Laboratory notes on a nanobody against the ribosomal protein uS19

A glutamate on a helix, with nonpolar neighbours beside it, is the most distinctive feature of this site. It belongs to the target, the small ribosomal subunit protein uS19 from Metamycoplasma arthritidis, a component of the ribosome's small subunit; the chain used may be only one domain of it. The binder is a nanobody.

Target sequence: MARSLKKAPFVYDHLMKKVVAILENKSPKRPIKTWSRRSTIYPDFIGLTFQVHNGKAFIDVFVTNDMVGHKLGEFAPTRTFSGHGADKGKK

Starting binder sequence: QVQLQESGGGLVQPGGSLRLSCAASGTTSRLAGMGWYRQAPGKERELVASIYSIGYLTYAESVEGRFTISRDNVKNTLYLQMNSLKPEDTAMYYCRDYITDSWGQGTQVTVSS

Backbone model:
């Protein structure tokens, strides 16, 4: 027997607690600073701003409906130089 | 915009049960957080229970073990099953949608001693 919930880390507990506190009016509506790039964006996140670490800096990510189901880190790209790793001639 | 309409309130004796319903219409957001709040005469509105998109639930300490929040995603309806009711549960009960910060009109629950 198993609990049917996937505790696969789509959102860490501490991140969800911060979201819930804002939604229940127990905390001010402020950007949520997080390193949790692998957290899935759930409908509850719509209208909130996250400050997501990209390895160097926190990037502001305002969540809209079309972002649901993606990971937070998809919207805070790592700071890499563009154009350098492309087309290394691999077939 | 979402419109919320509560129902299921009434007069009940202590120890009795009621089931509240909150029908939601007009929402564009699926399975976003919703909750039940209550306000007794002369008191501040207080959170009773919340349900979120991943099945995360919260309950006020005073109702834990007696009340159960649930949601039917097909009917777009939020429920509150209230068991072992006490006179102090007497209040106007409101449904809230957290994304739109919308409230219903309320449904009265009265538990007479």
């Amino acid at each position: 027997m198993a609990r049917s919930l996937k505790k696969a880390p789509f959102v860490y507990d501490h991140l969800m607690k911060k979201v819930v506190a804002i939604l229940e009016n127990k905390s001010p509506k402020r950007p949520i600073k997080t390193w949790s790039r692998r957290s899935t964006i759930y409908p509850d996140f719509i209208g909130l701003t996250f400050q997501v670490h990209n390895g160097k800096a926190f990037i502001d990510v305002f969540v809209t409906n079309d972002m649901v189901g993606h990971k937070l880190g998809e919207f805070a790209p790592t700071r890499t130089f563009s154009g350098h790793g492309a087309d290394k001639g691999k077939k | 915009q979402v419109q919320l309409q509560e129902s299921g309130g009434g007069l009940v004796q202590p120890g009795g049960s009621l089931r509240l319903s909150c029908a939601a219409s007009g929402t564009t957001s699926r399975l976003a957080g919703m909750g039940w709040y209550r306000q007794a005469p002369g008191k501040e509105r207080e959170l009773v229970a919340s349900i979120y998109s991943i099945g995360y639930l919260t309950y006020a300490e005073s109702v834990e073990g007696r009340f159960t929040i649930s949601r039917d995603n097909v009917k777009n309806t939020l429920y509150l099953q209230m068991n072992s009711l006490k006179p102090e549960d007497t209040a106007m009960y409101y449904c809230r949608d957290y994304i739109t910060d919308s409230w219903g009109q309320g449904t009265q629950v009265t538990v007479s001693s």

Residues are numbered sequentially along each chain. The structures are models, and every effect on binding described here is a prediction read from them, not a measurement.

The glutamate is the target's Glu24. In the starting model, the binder's Ser50, Tyr52 and Thr58, all in CDR2, hydrogen-bond to it. Tyr52 also lies against the target's Met16, Val20 and Leu23, and Tyr56 covers Met16 and Val20. Ser53 reaches the target's Pro43 and Asp44. From CDR3, Arg96 hydrogen-bonds to the backbone of Leu23, while Tyr98 rests on Leu23 and Glu24.

1. The first variant carries tyrosine in place of Ser29, in the binder's CDR1. With this mutation, the binder may well bind the target just as before. Ser29 has no steady contact with the target; Tyr29 lies against the target's Ile46 and Asn65. The new contact is probably too peripheral to matter much by itself. Ser29 stays in the best design so far.

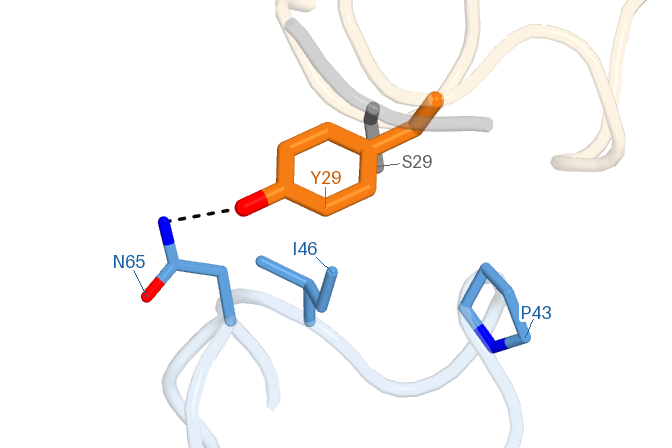
Tyrosine in place of Ser29, with the old side chain in gray, the new one in orange and the target's Pro43, Ile46 and Asn65 in blue. In every panel, a dashed line is a polar contact in that particular model; the text goes by what most predictions agree on, which may be fewer bonds.

2. Two CDR2 mutations come together: lysine in place of Ser53 and asparagine in place of Thr58. With the pair, the binder is predicted to hold the target far less firmly. Ser53 touches the target's Pro43 and hydrogen-bonds to Asp44 through both backbone and side chain; Thr58 hydrogen-bonds to Glu24. The model does not place either replacement reliably, so the cause stays open, though the longer lysine may not fit where a small serine did. Neither mutation is kept.

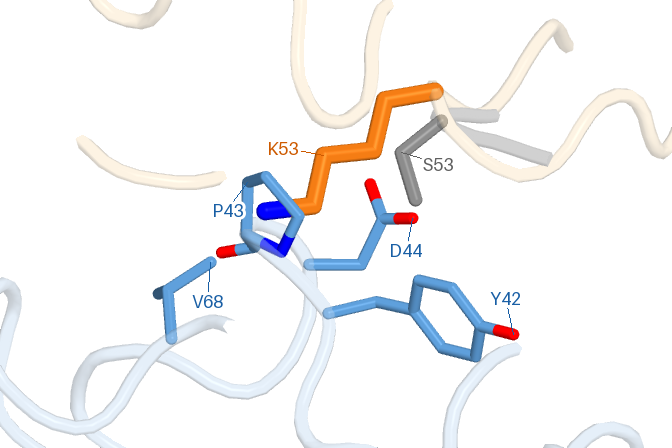
Lysine in place of Ser53, laid onto the earlier design's pose, with the target's Tyr42, Pro43, Asp44 and Val68.

3. This variant has asparagine in place of Ser50 and arginine in place of Tyr52, both in CDR2. After these mutations, the predicted affinity for the target is far lower. Ser50 hydrogen-bonds to the target's Glu24, and Tyr52 does the same while covering Met16, Val20, Leu23 and Asp44. The new side chains have no dependable position in the model. A charged arginine is probably a poor match for the nonpolar part of that surface, but the two effects cannot be separated. Ser50 and Tyr52 remain.

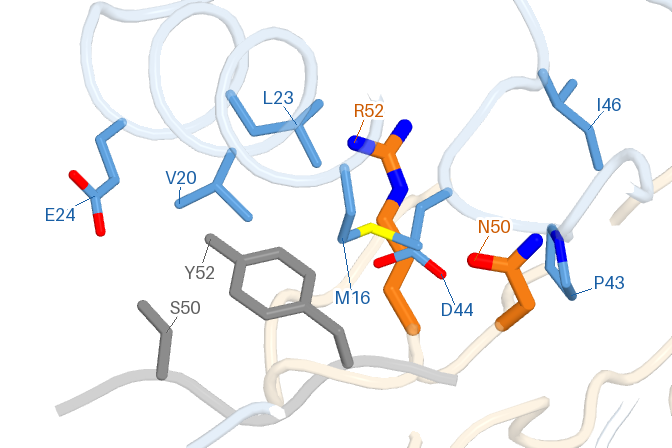
Arginine in place of Tyr52 and asparagine in place of Ser50, with the target's Met16, Val20, Leu23, Glu24, Pro43, Asp44 and Ile46.

4. A single mutation follows, phenylalanine in place of Tyr52 in CDR2. Introduced into this binder, it is expected to be an improvement for binding. Phe52 keeps the ring against the target's Met16, Val20, Leu23, Glu24 and Asp44 but gives up the hydrogen bond to Glu24. Elsewhere, the side chain of the binder's Tyr37 gains one to the backbone of Glu24. The likely reason is that a fully nonpolar ring suits this largely nonpolar patch better. Phe52 is carried forward.

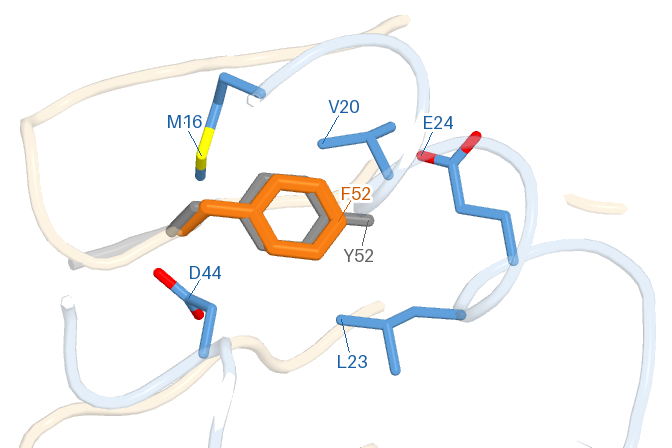
Phenylalanine in place of Tyr52, with the target's Met16, Val20, Leu23, Glu24 and Asp44.

5. Next come lysine in place of Arg30, in CDR1, and glutamate in place of Tyr56, in CDR2. Versus the best design so far, this variant is probably the weaker binder. Arg30 only grazes the target's Asn65, and Lys30 has no steady contact. Tyr56 lies on Met16 and Val20, whereas Glu56 sits near the target's Asp13, which is also acidic. Repulsion between like charges, with the loss of the aromatic ring, may explain the drop. The binder's Ala32 also loses its contact with Pro43. Both mutations are dropped.

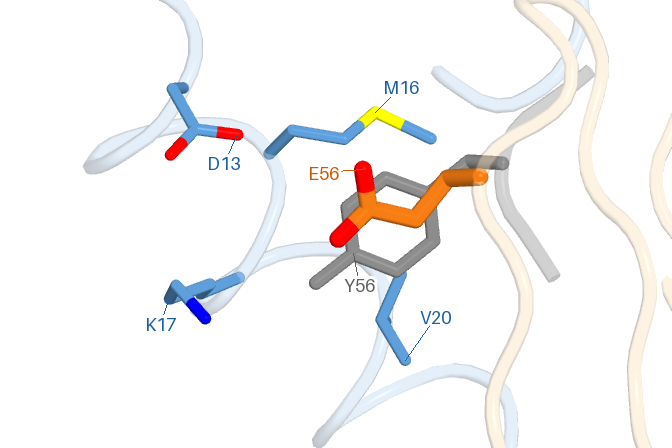
Glutamate in place of Tyr56, with the target's Asp13, Met16, Lys17 and Val20.

6. Here proline replaces Ser50 in CDR2 and lysine replaces Tyr98 in CDR3. With both mutations, the binder may well bind the target far less avidly. Ser50 offers a hydrogen bond to the target's Glu24, which proline's side chain cannot make. Tyr98 rests on Leu23 and Glu24, and lysine has no ring to replace it. These losses are plausible causes, but the model gives no trustworthy placement for either newcomer. The best design so far is unchanged.

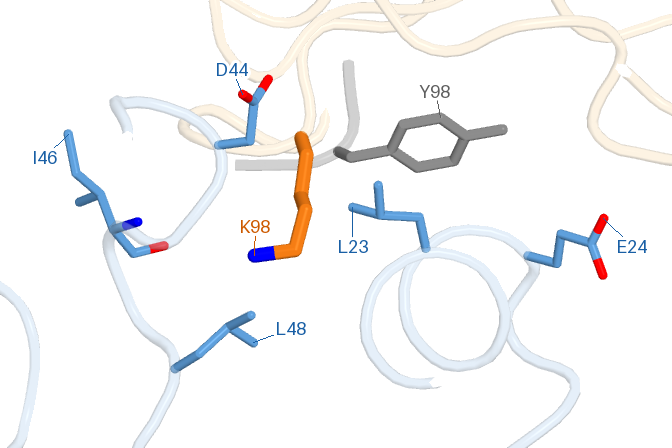
Lysine in place of Tyr98, with the target's Leu23, Glu24, Asp44, Ile46 and Leu48.

7. Tyrosine in place of Ser29 returns, now beside Phe52. With it, the binder is predicted to hold the target just as firmly. Ser29 makes no steady contact, and this time neither does Tyr29, unlike in the first variant. A side chain that finds no lasting partner would be expected to change little. Ser29 stays.

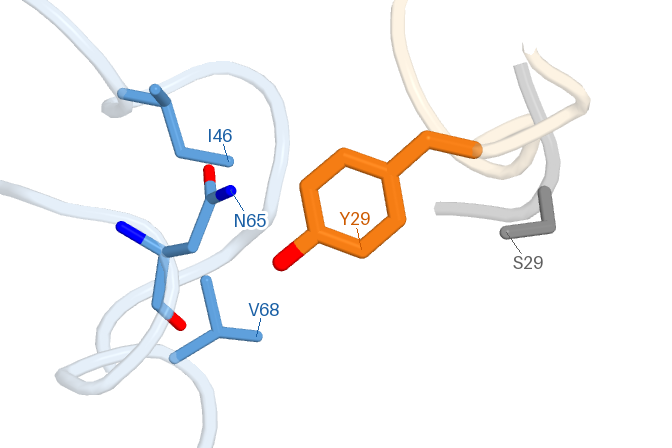
Tyrosine in place of Ser29, with the target's Ile46, Asn65 and Val68.

8. Two neighbours in CDR3 change: tryptophan in place of Tyr98 and valine in place of Ile99. After these mutations, the predicted affinity for the target is far lower. Tyr98 lies against the target's Leu23 and Glu24, and Ile99 lightly meets Pro43. Tryptophan is still aromatic, so its greater bulk may be the difficulty, but neither new side chain is placed with confidence and the contacts settle nothing. Both original residues remain.

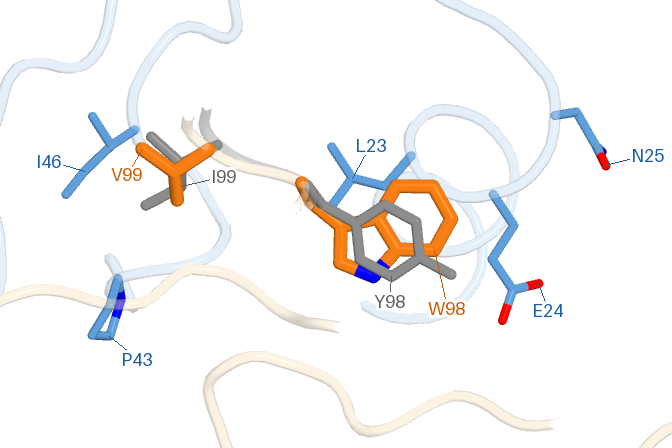
Tryptophan in place of Tyr98 and valine in place of Ile99, laid onto the earlier design's pose, with the target's Leu23, Glu24, Asn25, Pro43 and Ile46.

9. One CDR3 mutation is tried alone, tyrosine in place of Arg96. Introduced into this binder, it is expected to be a large setback for binding. The side chain of Arg96 hydrogen-bonds to the backbone of the target's Leu23. Tyr96 has no settled position in the model; it probably cannot stand in for the long, positively charged arginine. Arg96 is retained.

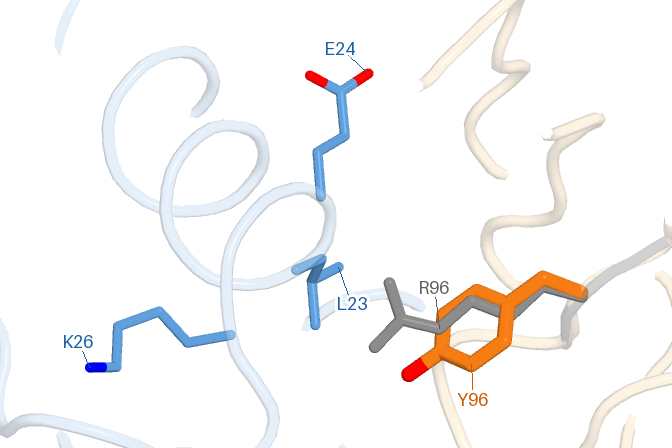
Tyrosine in place of Arg96, laid onto the earlier design's pose, with the target's Leu23, Glu24 and Lys26.

10. This variant combines alanine in place of Gly33, in CDR1, with glycine in place of Ser53, in CDR2. Versus the best design so far, it is probably much the weaker binder. Gly33 gives a backbone hydrogen bond to the target's Asp44; Ala33 touches that residue instead. Gly53 keeps the backbone hydrogen bond to Asp44 but loses the serine side chain's own bond and its contact with Pro43. Those losses may contribute, though the pair leaves the blame undivided. Ile99 gains Pro43, while Tyr56 loses Met16. Neither mutation is kept.

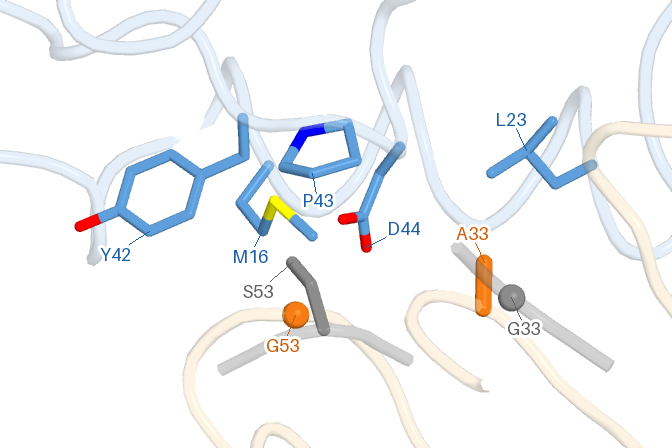
Glycine in place of Ser53 and alanine in place of Gly33, with the target's Met16, Leu23, Tyr42, Pro43 and Asp44.

11. Phenylalanine in place of Leu31, in CDR1, is paired with serine in place of Tyr56, in CDR2. With both, the binder may well bind the target less avidly. Leu31 and Phe31 alike make only slight contact with the target's Pro43. Tyr56 covers Met16 and Val20, but Ser56 reaches nothing steadily, probably because it is too small. Ala32 again loses Pro43. The best design so far keeps Leu31 and Tyr56.

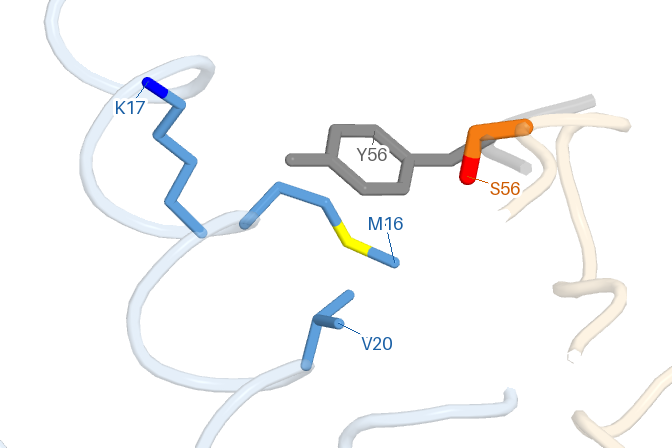
Serine in place of Tyr56, with the target's Met16, Lys17 and Val20.

12. Lysine in place of Leu31, in CDR1, is tested alone. With this mutation, the binder is predicted to hold the target just as firmly. Leu31 skims the target's Pro43; Lys31 skims Pro43 and Asp44. The chance of attraction to acidic Asp44 appears to bring little, probably because the contact is so slight. Tyr37 loses its hydrogen bond to the backbone of Glu24. Leu31 stays.

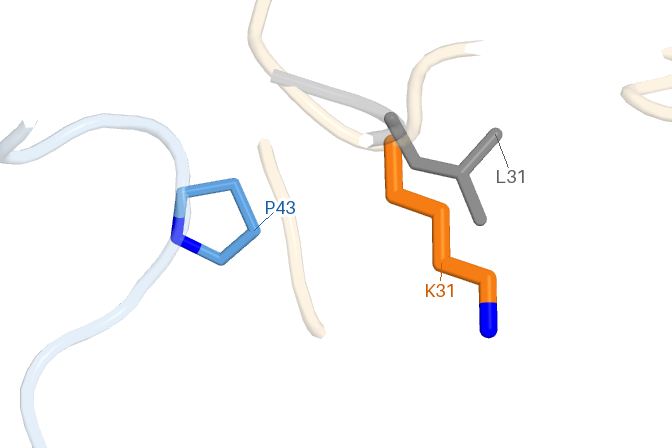
Lysine in place of Leu31, with the target's Pro43.

13. Tyrosine in place of Phe52, in CDR2, restores the starting residue, and tryptophan in place of Arg96 joins it from CDR3. After these mutations, the predicted affinity for the target is far lower. Tyr52 regains its hydrogen bond to Glu24 but loses Met16. Trp96 makes no steady contact, so Arg96's bond to the backbone of Leu23 is gone, a probable part of the cause. Tyr98 shifts from Glu24 towards Asp44. Phe52 and Arg96 remain.

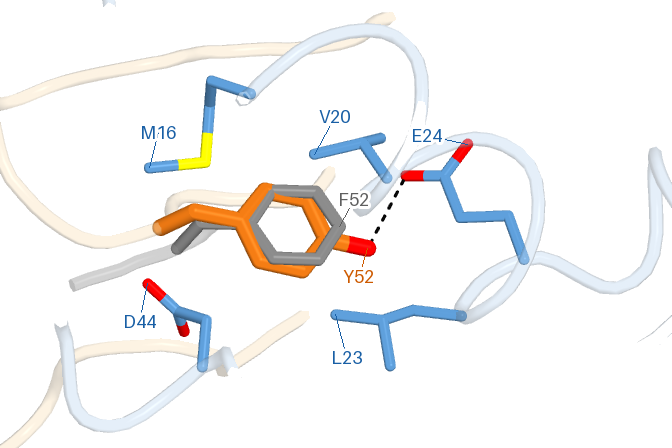
Tyrosine in place of Phe52, with the target's Met16, Val20, Leu23, Glu24 and Asp44.

14. Two CDR1 mutations already seen separately now meet: tyrosine in place of Ser29 and alanine in place of Gly33. Introduced into this binder, the pair is expected to be an improvement for binding. Ser29 has no steady contact, while Tyr29 lies on the target's Ile46 and Asn65. Ala33 trades Gly33's backbone hydrogen bond for side-chain contact with Asp44. Ile99 also gains Pro43 and Asp44, and Ser53 gains Tyr42, though Tyr37 loses its bond to Glu24's backbone. Wider nonpolar contact may explain the gain; Ala33 has not been tested alone. Both mutations are carried forward.

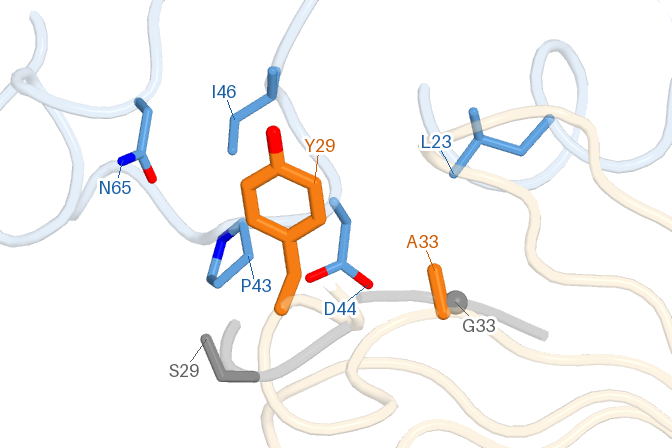
Tyrosine in place of Ser29 and alanine in place of Gly33, with the target's Leu23, Pro43, Asp44, Ile46 and Asn65.

15. Histidine in place of Thr58, in CDR2, comes with proline in place of Tyr98, in CDR3. Versus the best design so far, this variant is probably much the weaker binder. His58 keeps Thr58's hydrogen bond to the target's Glu24 and adds contact there. Pro98 holds on to Leu23 but loses Glu24, and the whole binding pose shifts. Losing the aromatic ring of Tyr98 is a likely contributor, not a proven one. Thr58 and Tyr98 stay.

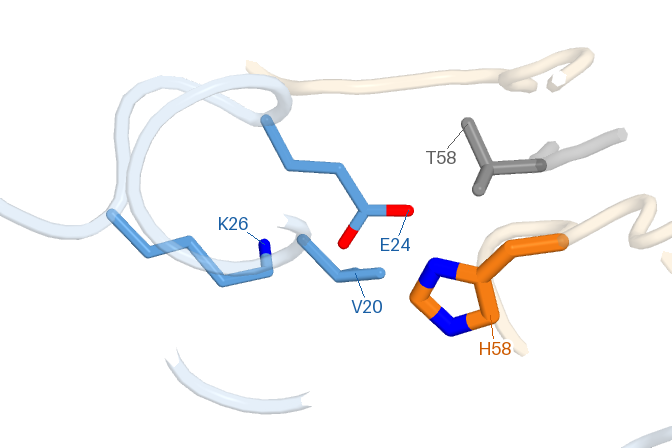
Histidine in place of Thr58, with the target's Val20, Glu24 and Lys26.

16. Asparagine in place of Arg96 and arginine in place of Tyr98 together move the positive charge along CDR3. With them, the binder may well bind the target far less avidly. Arg96 hydrogen-bonds to the backbone of Leu23 and to Asn25; Asn96 makes no steady contact, perhaps being too short. Arg98 recovers a bond to Leu23's backbone but not Tyr98's broad contact with Leu23 and Glu24. Ala33 and Ile99 also lose contact with Asp44. Neither mutation is kept.

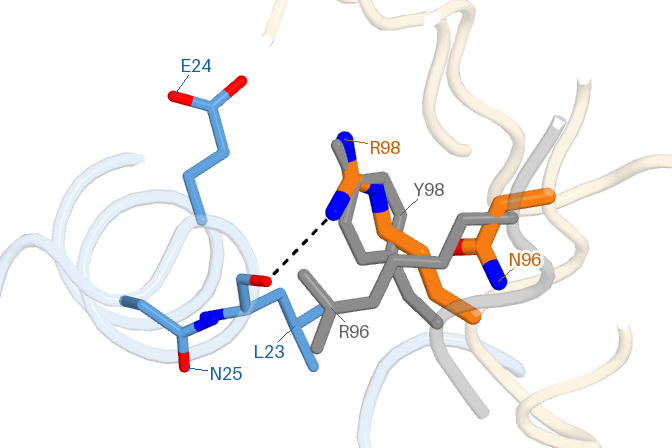
Arginine in place of Tyr98 and asparagine in place of Arg96, with the target's Leu23, Glu24 and Asn25.

The best design overall is therefore the fourteenth variant, carrying Tyr29, Ala33 and Phe52. It is predicted to bind far better than the starting binder, although its modelled interface earns only moderate confidence.

Final binder sequence: QVQLQESGGGLVQPGGSLRLSCAASGTTYRLAAMGWYRQAPGKERELVASIFSIGYLTYAESVEGRFTISRDNVKNTLYLQMNSLKPEDTAMYYCRDYITDSWGQGTQVTVSS

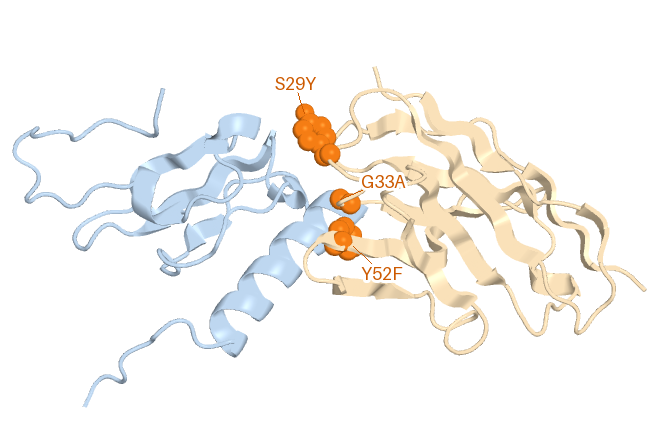
The whole final complex, with the target in pale blue, the binder in pale orange and the side chains that differ from the start as orange spheres.

For this target, the predictions favor a nonpolar aromatic ring at binder position 52, set against Val20, Leu23 and Glu24; phenylalanine is preferred to tyrosine there even at the cost of a hydrogen bond. They favor arginine at 96 most clearly, since tyrosine alone brings a large predicted loss, and tryptophan and asparagine fare badly in pairs. Tyrosine looks best at 98 and at 56: lysine, tryptophan, proline and arginine at 98, and glutamate and serine at 56, all appear in weaker variants, but always with a second mutation. Small polar residues at 50, 53 and 58, facing Glu24 or Asp44, also seem worth keeping, with the same doubt. In CDR1, tyrosine at 29 is neutral alone but helpful beside alanine at 33, whose own effect is unresolved, and position 31 tolerates lysine. What to avoid, on these predictions, is an acidic side chain near Asp13, the loss of Arg96, and trading the rings over the helix for charged or small residues.